# Substitutions in a minibinder against a Mur ligase C-terminal domain-containing protein

The target, from an uncultured bacterium: MAAIGAVFAWGLSPLEIKKALPQLKGVAHRLEFVREFKGVKYYNDTAATIPDAAISALGSFEKSIVLIAGGSDKNLDFSAFASQICDKANHLILLKGDATNKLLDKIRKCGEESFVNSIEVVDSMESAVLAAKKIAEVNSVVLLSPGAASFGLFANEFDRGDKFRDAVKKLK

The starting binder, 70 residues in three helices: SVKFFYALAEAYEEFDDYEELKEFFEFFMYYFTYVYDEVKKKDPKLAEELKKKYLEVKEEIYKKLEELKQ

The site spans the target's N-terminal helices, the stretch from D45 to A53, the loop around K74, and N156 to F158. Every structure and outcome here is a model's prediction, untested by experiment. Each variant is compared with the parent, the best design so far, and its substitutions are carried forward only if it improves on that parent.

1. Does E to I at position 26 increase predicted binding, decrease it, or leave it unchanged? Result: Increased. The binder's E26 touches target A53 and hydrogen-bonds to S56. Isoleucine gives up that bond but nestles against target I50, D52 and A53. It probably gains by adding nonpolar contact and removing a negative charge beside D52. This variant becomes the parent.

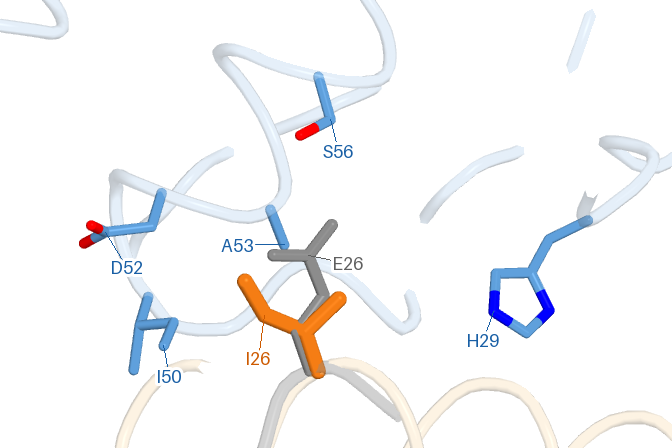
E to I at position 26 near target I50, D52, A53 and S56, with the old side chain gray, the new one orange and target residues blue. Here and below, any dashes link polar atoms that lie close in one sampled model; the text goes by what most predictions agree on, which may be fewer bonds.

2. If the binder carries K to M at position 22 and Y to Q at position 62, does predicted binding get stronger? Result: No, it weakens greatly. Binder M22 cannot keep lysine's salt bridge to target D52. Binder Y62 hydrogen-bonds to target T49, including its backbone, and leans on K74, whereas Q62 only grazes I50 and K74. Either loss could be responsible.

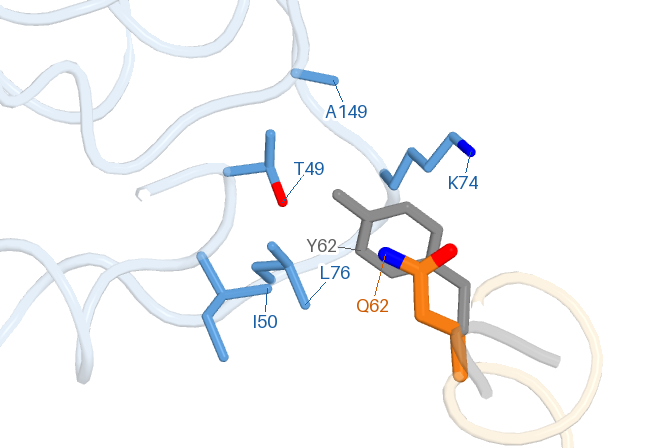
Y to Q at position 62, with target T49, I50 and K74.

3. Which word fits predicted binding with F to N at position 15: stronger or weaker? Result: Weaker. From a binder loop, F15 covers target K18 and L21, while the small, polar asparagine makes no lasting contact. The ring likely serves to shield leucine and the greasy stem of lysine from water.

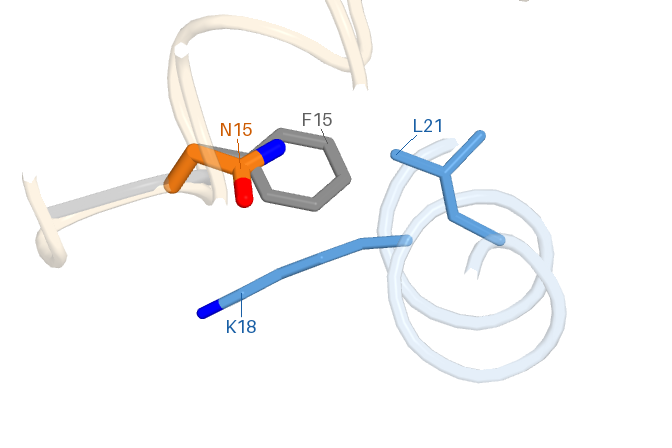
F to N at position 15, with target K18 and L21.

4. How should we classify the predicted effect of E to V at position 14? Result: Essentially unchanged. In the binder's first helix, both residues touch target P14, L15 and K18 and keep a backbone hydrogen bond to K18. That bond needs no particular side chain, which may explain the tolerance.

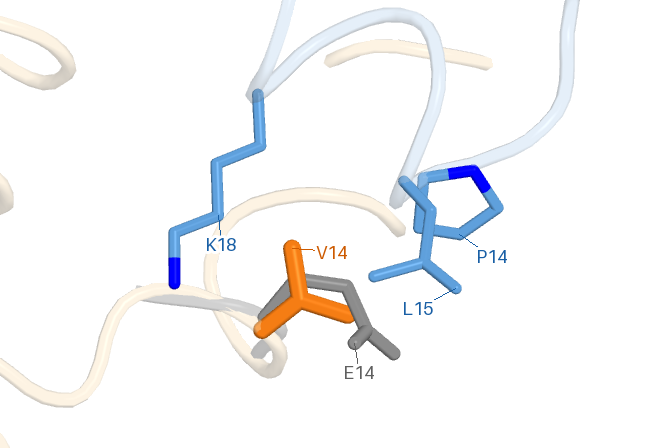
E to V at position 14, with target P14, L15 and K18.

5. Would Y to E at position 18, with L to Y at position 46, strengthen modelled binding? Result: No, it stays about the same. Binder Y18 only brushes target L76, and glutamate loses even that. Binder position 46 makes no steady contact with either side chain, so little at the interface is at stake.

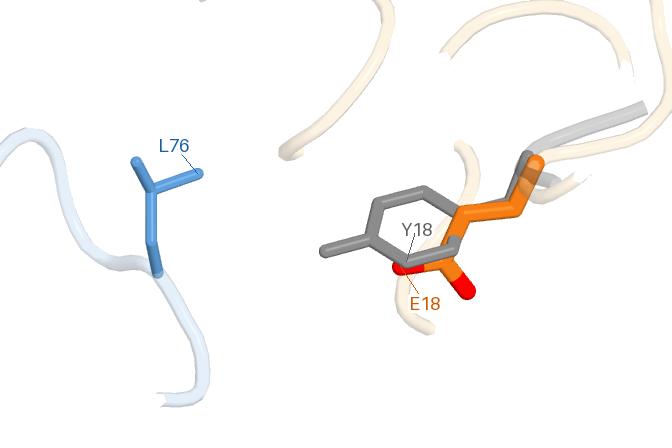
Y to E at position 18, with target L76.

6. Is predicted binding stronger or weaker with E to L at position 10 and L to V at position 55? Result: Weaker. Binder position 10 skims target P14 either way. Binder L55 rests against target N156 and F158, but the shorter valine scarcely reaches F158, and binder Y36 loses that ring too. Thinner cover around F158 is a plausible cause, though neither substitution is tried alone.

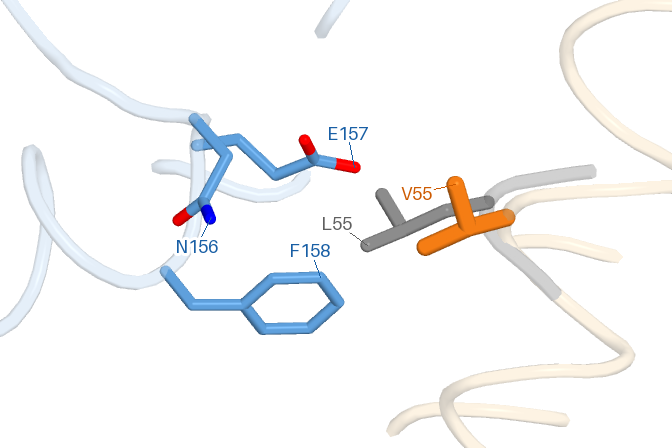
L to V at position 55, with target N156, E157 and F158.

7. Do K to H at position 22 and I to H at position 26 raise or lower predicted binding? Result: They lower it sharply. Both parent residues contact target I50 and D52, with binder K22 forming the salt bridge. Now binder H22 hydrogen-bonds to target S56 and H26 meets target L31 and A57, suggesting that the binder has shifted. Mostly uncharged and polar, histidine is a poor stand-in for either residue.

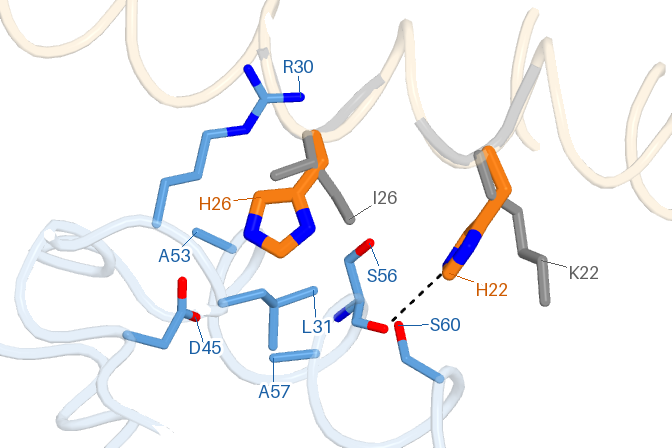
I to H at position 26 and K to H at position 22, with the old binder laid onto the new pose beside target L31, S56 and A57.

8. If the binder carries K to R at position 3 and T to H at position 33, is it expected to bind more strongly? Result: Yes. Binder position 3 stays marginal, near target A9. Binder T33 hardly reaches target A47, but histidine fits against A47, E157 and F158 and hydrogen-bonds to E157, as binder Y54 now does too. These contacts point toward H33, although the variant cannot separate the substitutions. Both enter the new parent.

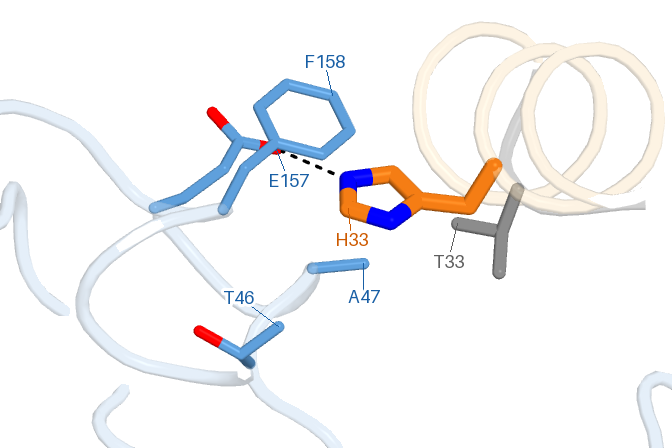
T to H at position 33, with target A47, E157 and F158.

9. Stronger or weaker: what is predicted for E to A at position 23? Result: Neither; about equal. Binder A23 still touches target K25 but loses glutamate's salt bridge to it. Water may compete well enough for these charges that their pairing adds little.

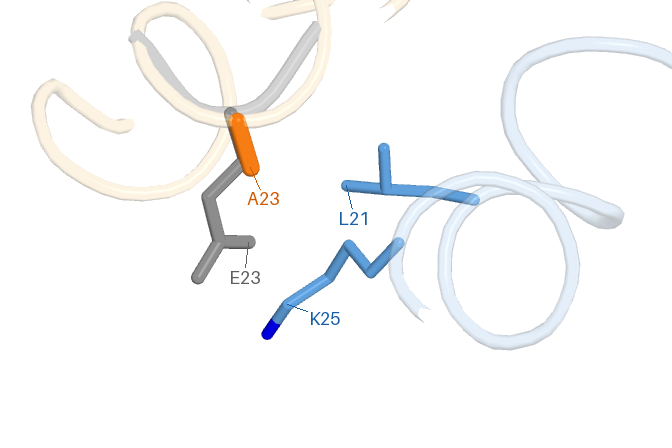
E to A at position 23, with target L21 and K25.

10. What does F to L at position 4 do to computed binding? Result: It is about unchanged. Binder F4 spreads across target G5, F8, A9, L12, I17 and L24, while leucine touches only I4 and F8. A smaller hydrophobic residue apparently suffices, though the shrunken contact alone would not suggest so.

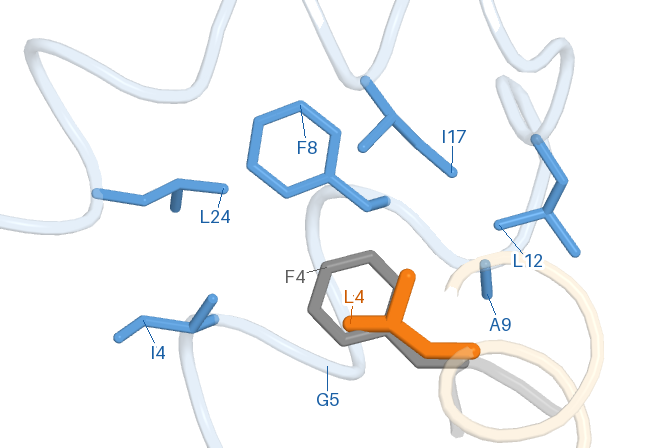
F to L at position 4, with target I4, F8, L12 and I17.

11. Would A to L at position 7, with Y to Q at position 31, make predicted binding stronger? Result: No, it stays about level. Binder L7 reaches much more of the target than alanine does, including L12, P14 and I17. Meanwhile, binder Q31 loses tyrosine's contact with target G5, and binder F27 and Y34 let go of target M1. Gains and losses may cancel.

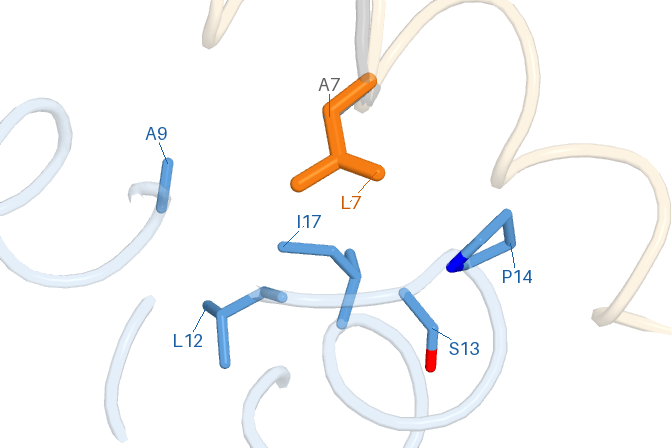
A to L at position 7, with target A9, L12, P14 and I17.

12. Pick the word for modelled binding with H to W at position 33: stronger or weaker? Result: Weaker. Binder W33 keeps histidine's contacts, including the hydrogen bond to target E157, and adds target R30 and T46. Elsewhere, however, binder M29 loses contact with target T49, and binder E66 no longer rests against target N75. The larger ring may nudge the binder out of its fit.

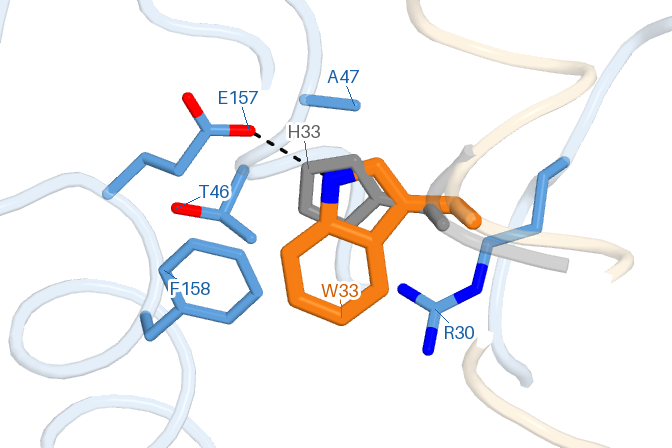
H to W at position 33, with target R30, T46, A47, E157 and F158.

13. With Y to W at position 12 and E to V at position 14, is predicted binding increased, decreased or unchanged? Result: Roughly unchanged. Neither ring at binder position 12 engages the target. Binder V14 adds a contact with target L15 and preserves the backbone bond to K18, consistent with the earlier tolerance of valine.

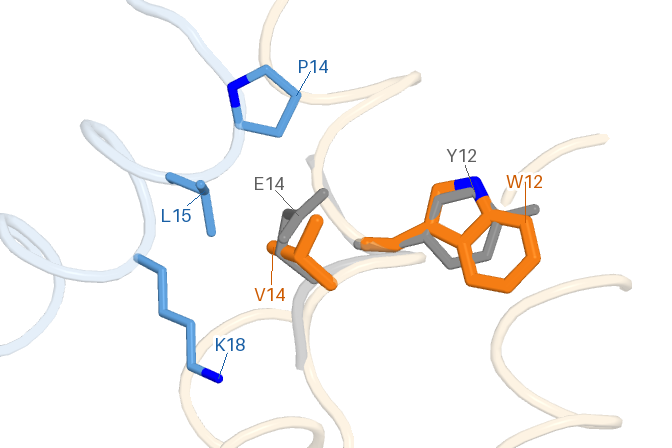
E to V at position 14 and Y to W at position 12, with target P14, L15 and K18.

14. If the binder carries E to R at position 20, does computed binding strengthen? Result: No, it stays much the same. Binder E20 lies at the fringe of target K18 and L21, and arginine brings a positive charge near target K25. A flexible side chain at the edge can probably accommodate that repulsion.

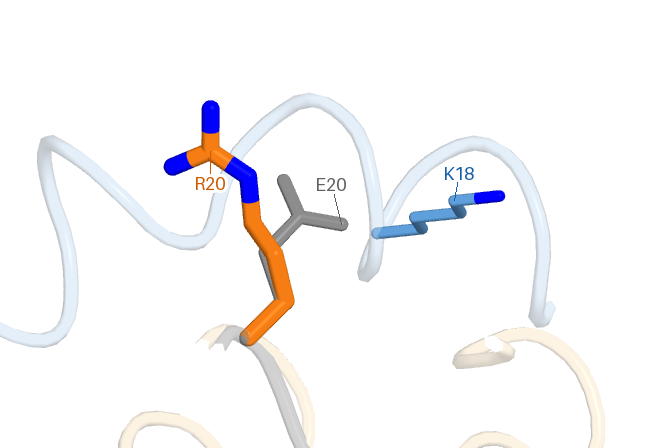
E to R at position 20, with target K18.

15. Is the variant with R to Y at position 3 and E to I at position 14 predicted to bind more strongly or more weakly? Result: Neither; about equally. Binder Y3 loses arginine's faint contact with target A9 and W10. Binder I14 still touches target P14 and K18, though without the backbone hydrogen bond. Neither R3 nor that bond appears essential.

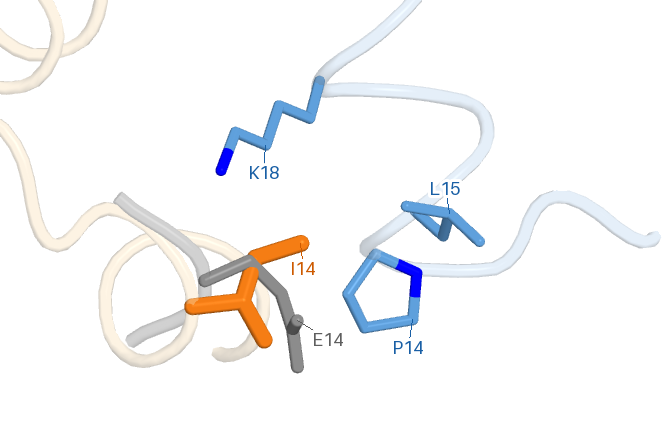
E to I at position 14, with target P14, L15 and K18.

16. How do F to M at position 27 and K to Y at position 58 affect predicted binding? Result: It falls steeply. Binder M27 keeps phenylalanine's contact with target L24 but loses M1. Binder Y58 still hydrogen-bonds to target T49 but, being uncharged, forfeits lysine's salt bridge to E157. That charge pair is a likely contributor, though it is not isolated here.

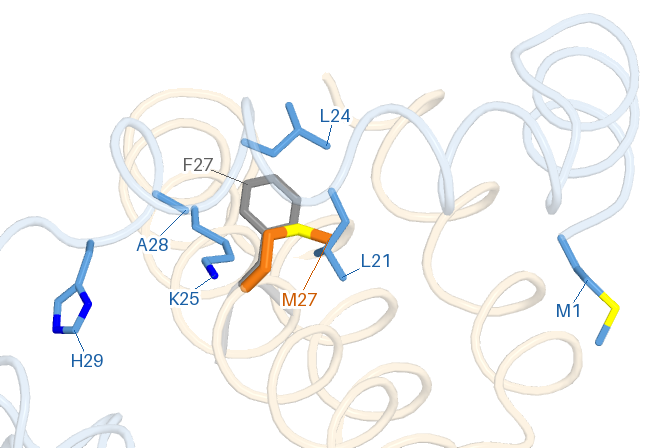
F to M at position 27, with target M1, L21 and L24.

17. Would L to W at position 8, with Y to F at position 30, strengthen expected binding? Result: No, it weakens instead. Binder W8 extends leucine's contact with target I17 to F8 and L24. Binder F30 lacks the hydroxyl that bonds to target D45, and it trades D45, A47 and A53 for M1, I4 and R30. The lost bond, the added bulk or both may be to blame.

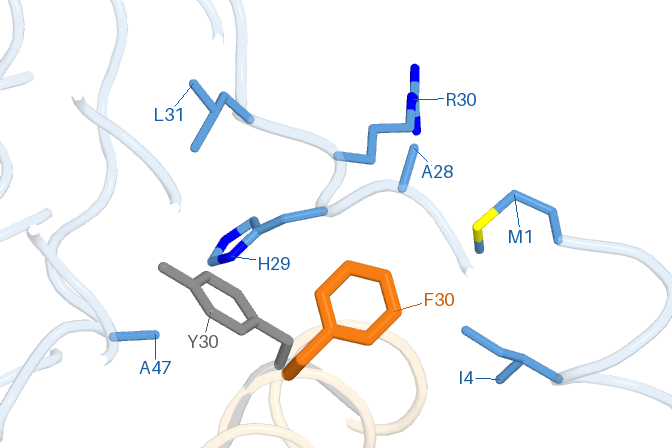
Y to F at position 30, with target M1, I4, H29, R30 and A47.

18. Stronger or weaker: what does the model predict for F to P at position 27 and Y to D at position 31? Result: Neither; about equal. Binder P27 keeps target L24 but loses M1, and binder D31 gives up target G5 and only grazes M1. Proline usually strains a helix, and the contacts do not explain this tolerance. It does suggest that losing K58 matters more than losing F27 in variant 16.

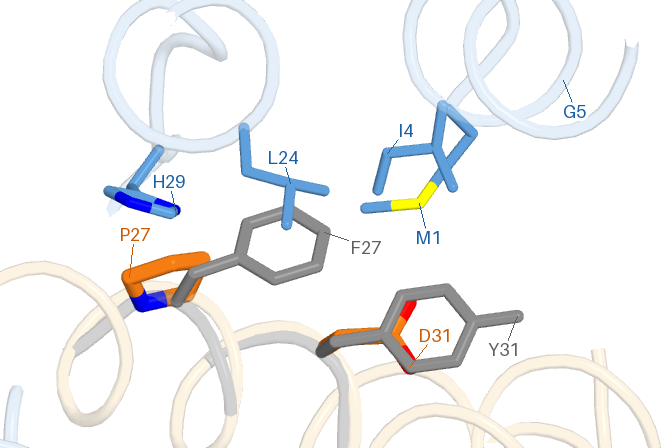
F to P at position 27 and Y to D at position 31, with target M1, G5 and L24.

The best design overall is variant 8, predicted to bind better than the start, with a confidently modelled interface. It carries K to R at position 3, E to I at position 26 and T to H at position 33.

Its sequence: SVRFFYALAEAYEEFDDYEELKEFFIFFMYYFHYVYDEVKKKDPKLAEELKKKYLEVKEEIYKKLEELKQ

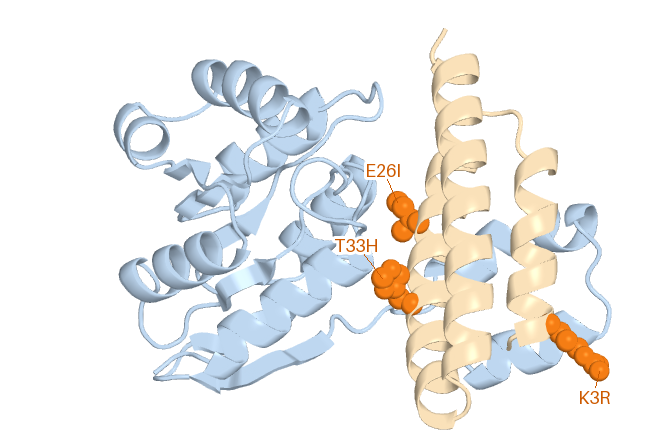
The final complex, with the target pale blue, the binder pale orange and the side chains that differ from the start as orange spheres.

What does this target want from a binder? The predictions favor a hydrophobic isoleucine at binder position 26 beside target I50 and A53, and an aromatic ring at position 15 over target K18 and L21. At binder position 33 they favor histidine, which hydrogen-bonds to target E157 without tryptophan's bulk.

On the less direct evidence of paired substitutions, they also favor keeping binder K22 and K58 opposite target D52 and E157, binder Y30 and Y62 for hydrogen bonds to target D45 and T49, and the longer leucine at binder position 55 near target N156. Binder positions 4, 14, 20 and 23 tolerate the changes tried, with no predicted gain. The things to avoid are a small polar residue at position 15, an oversized ring at position 33, and changes that strip the lysines and tyrosines just named of their charges or hydroxyls.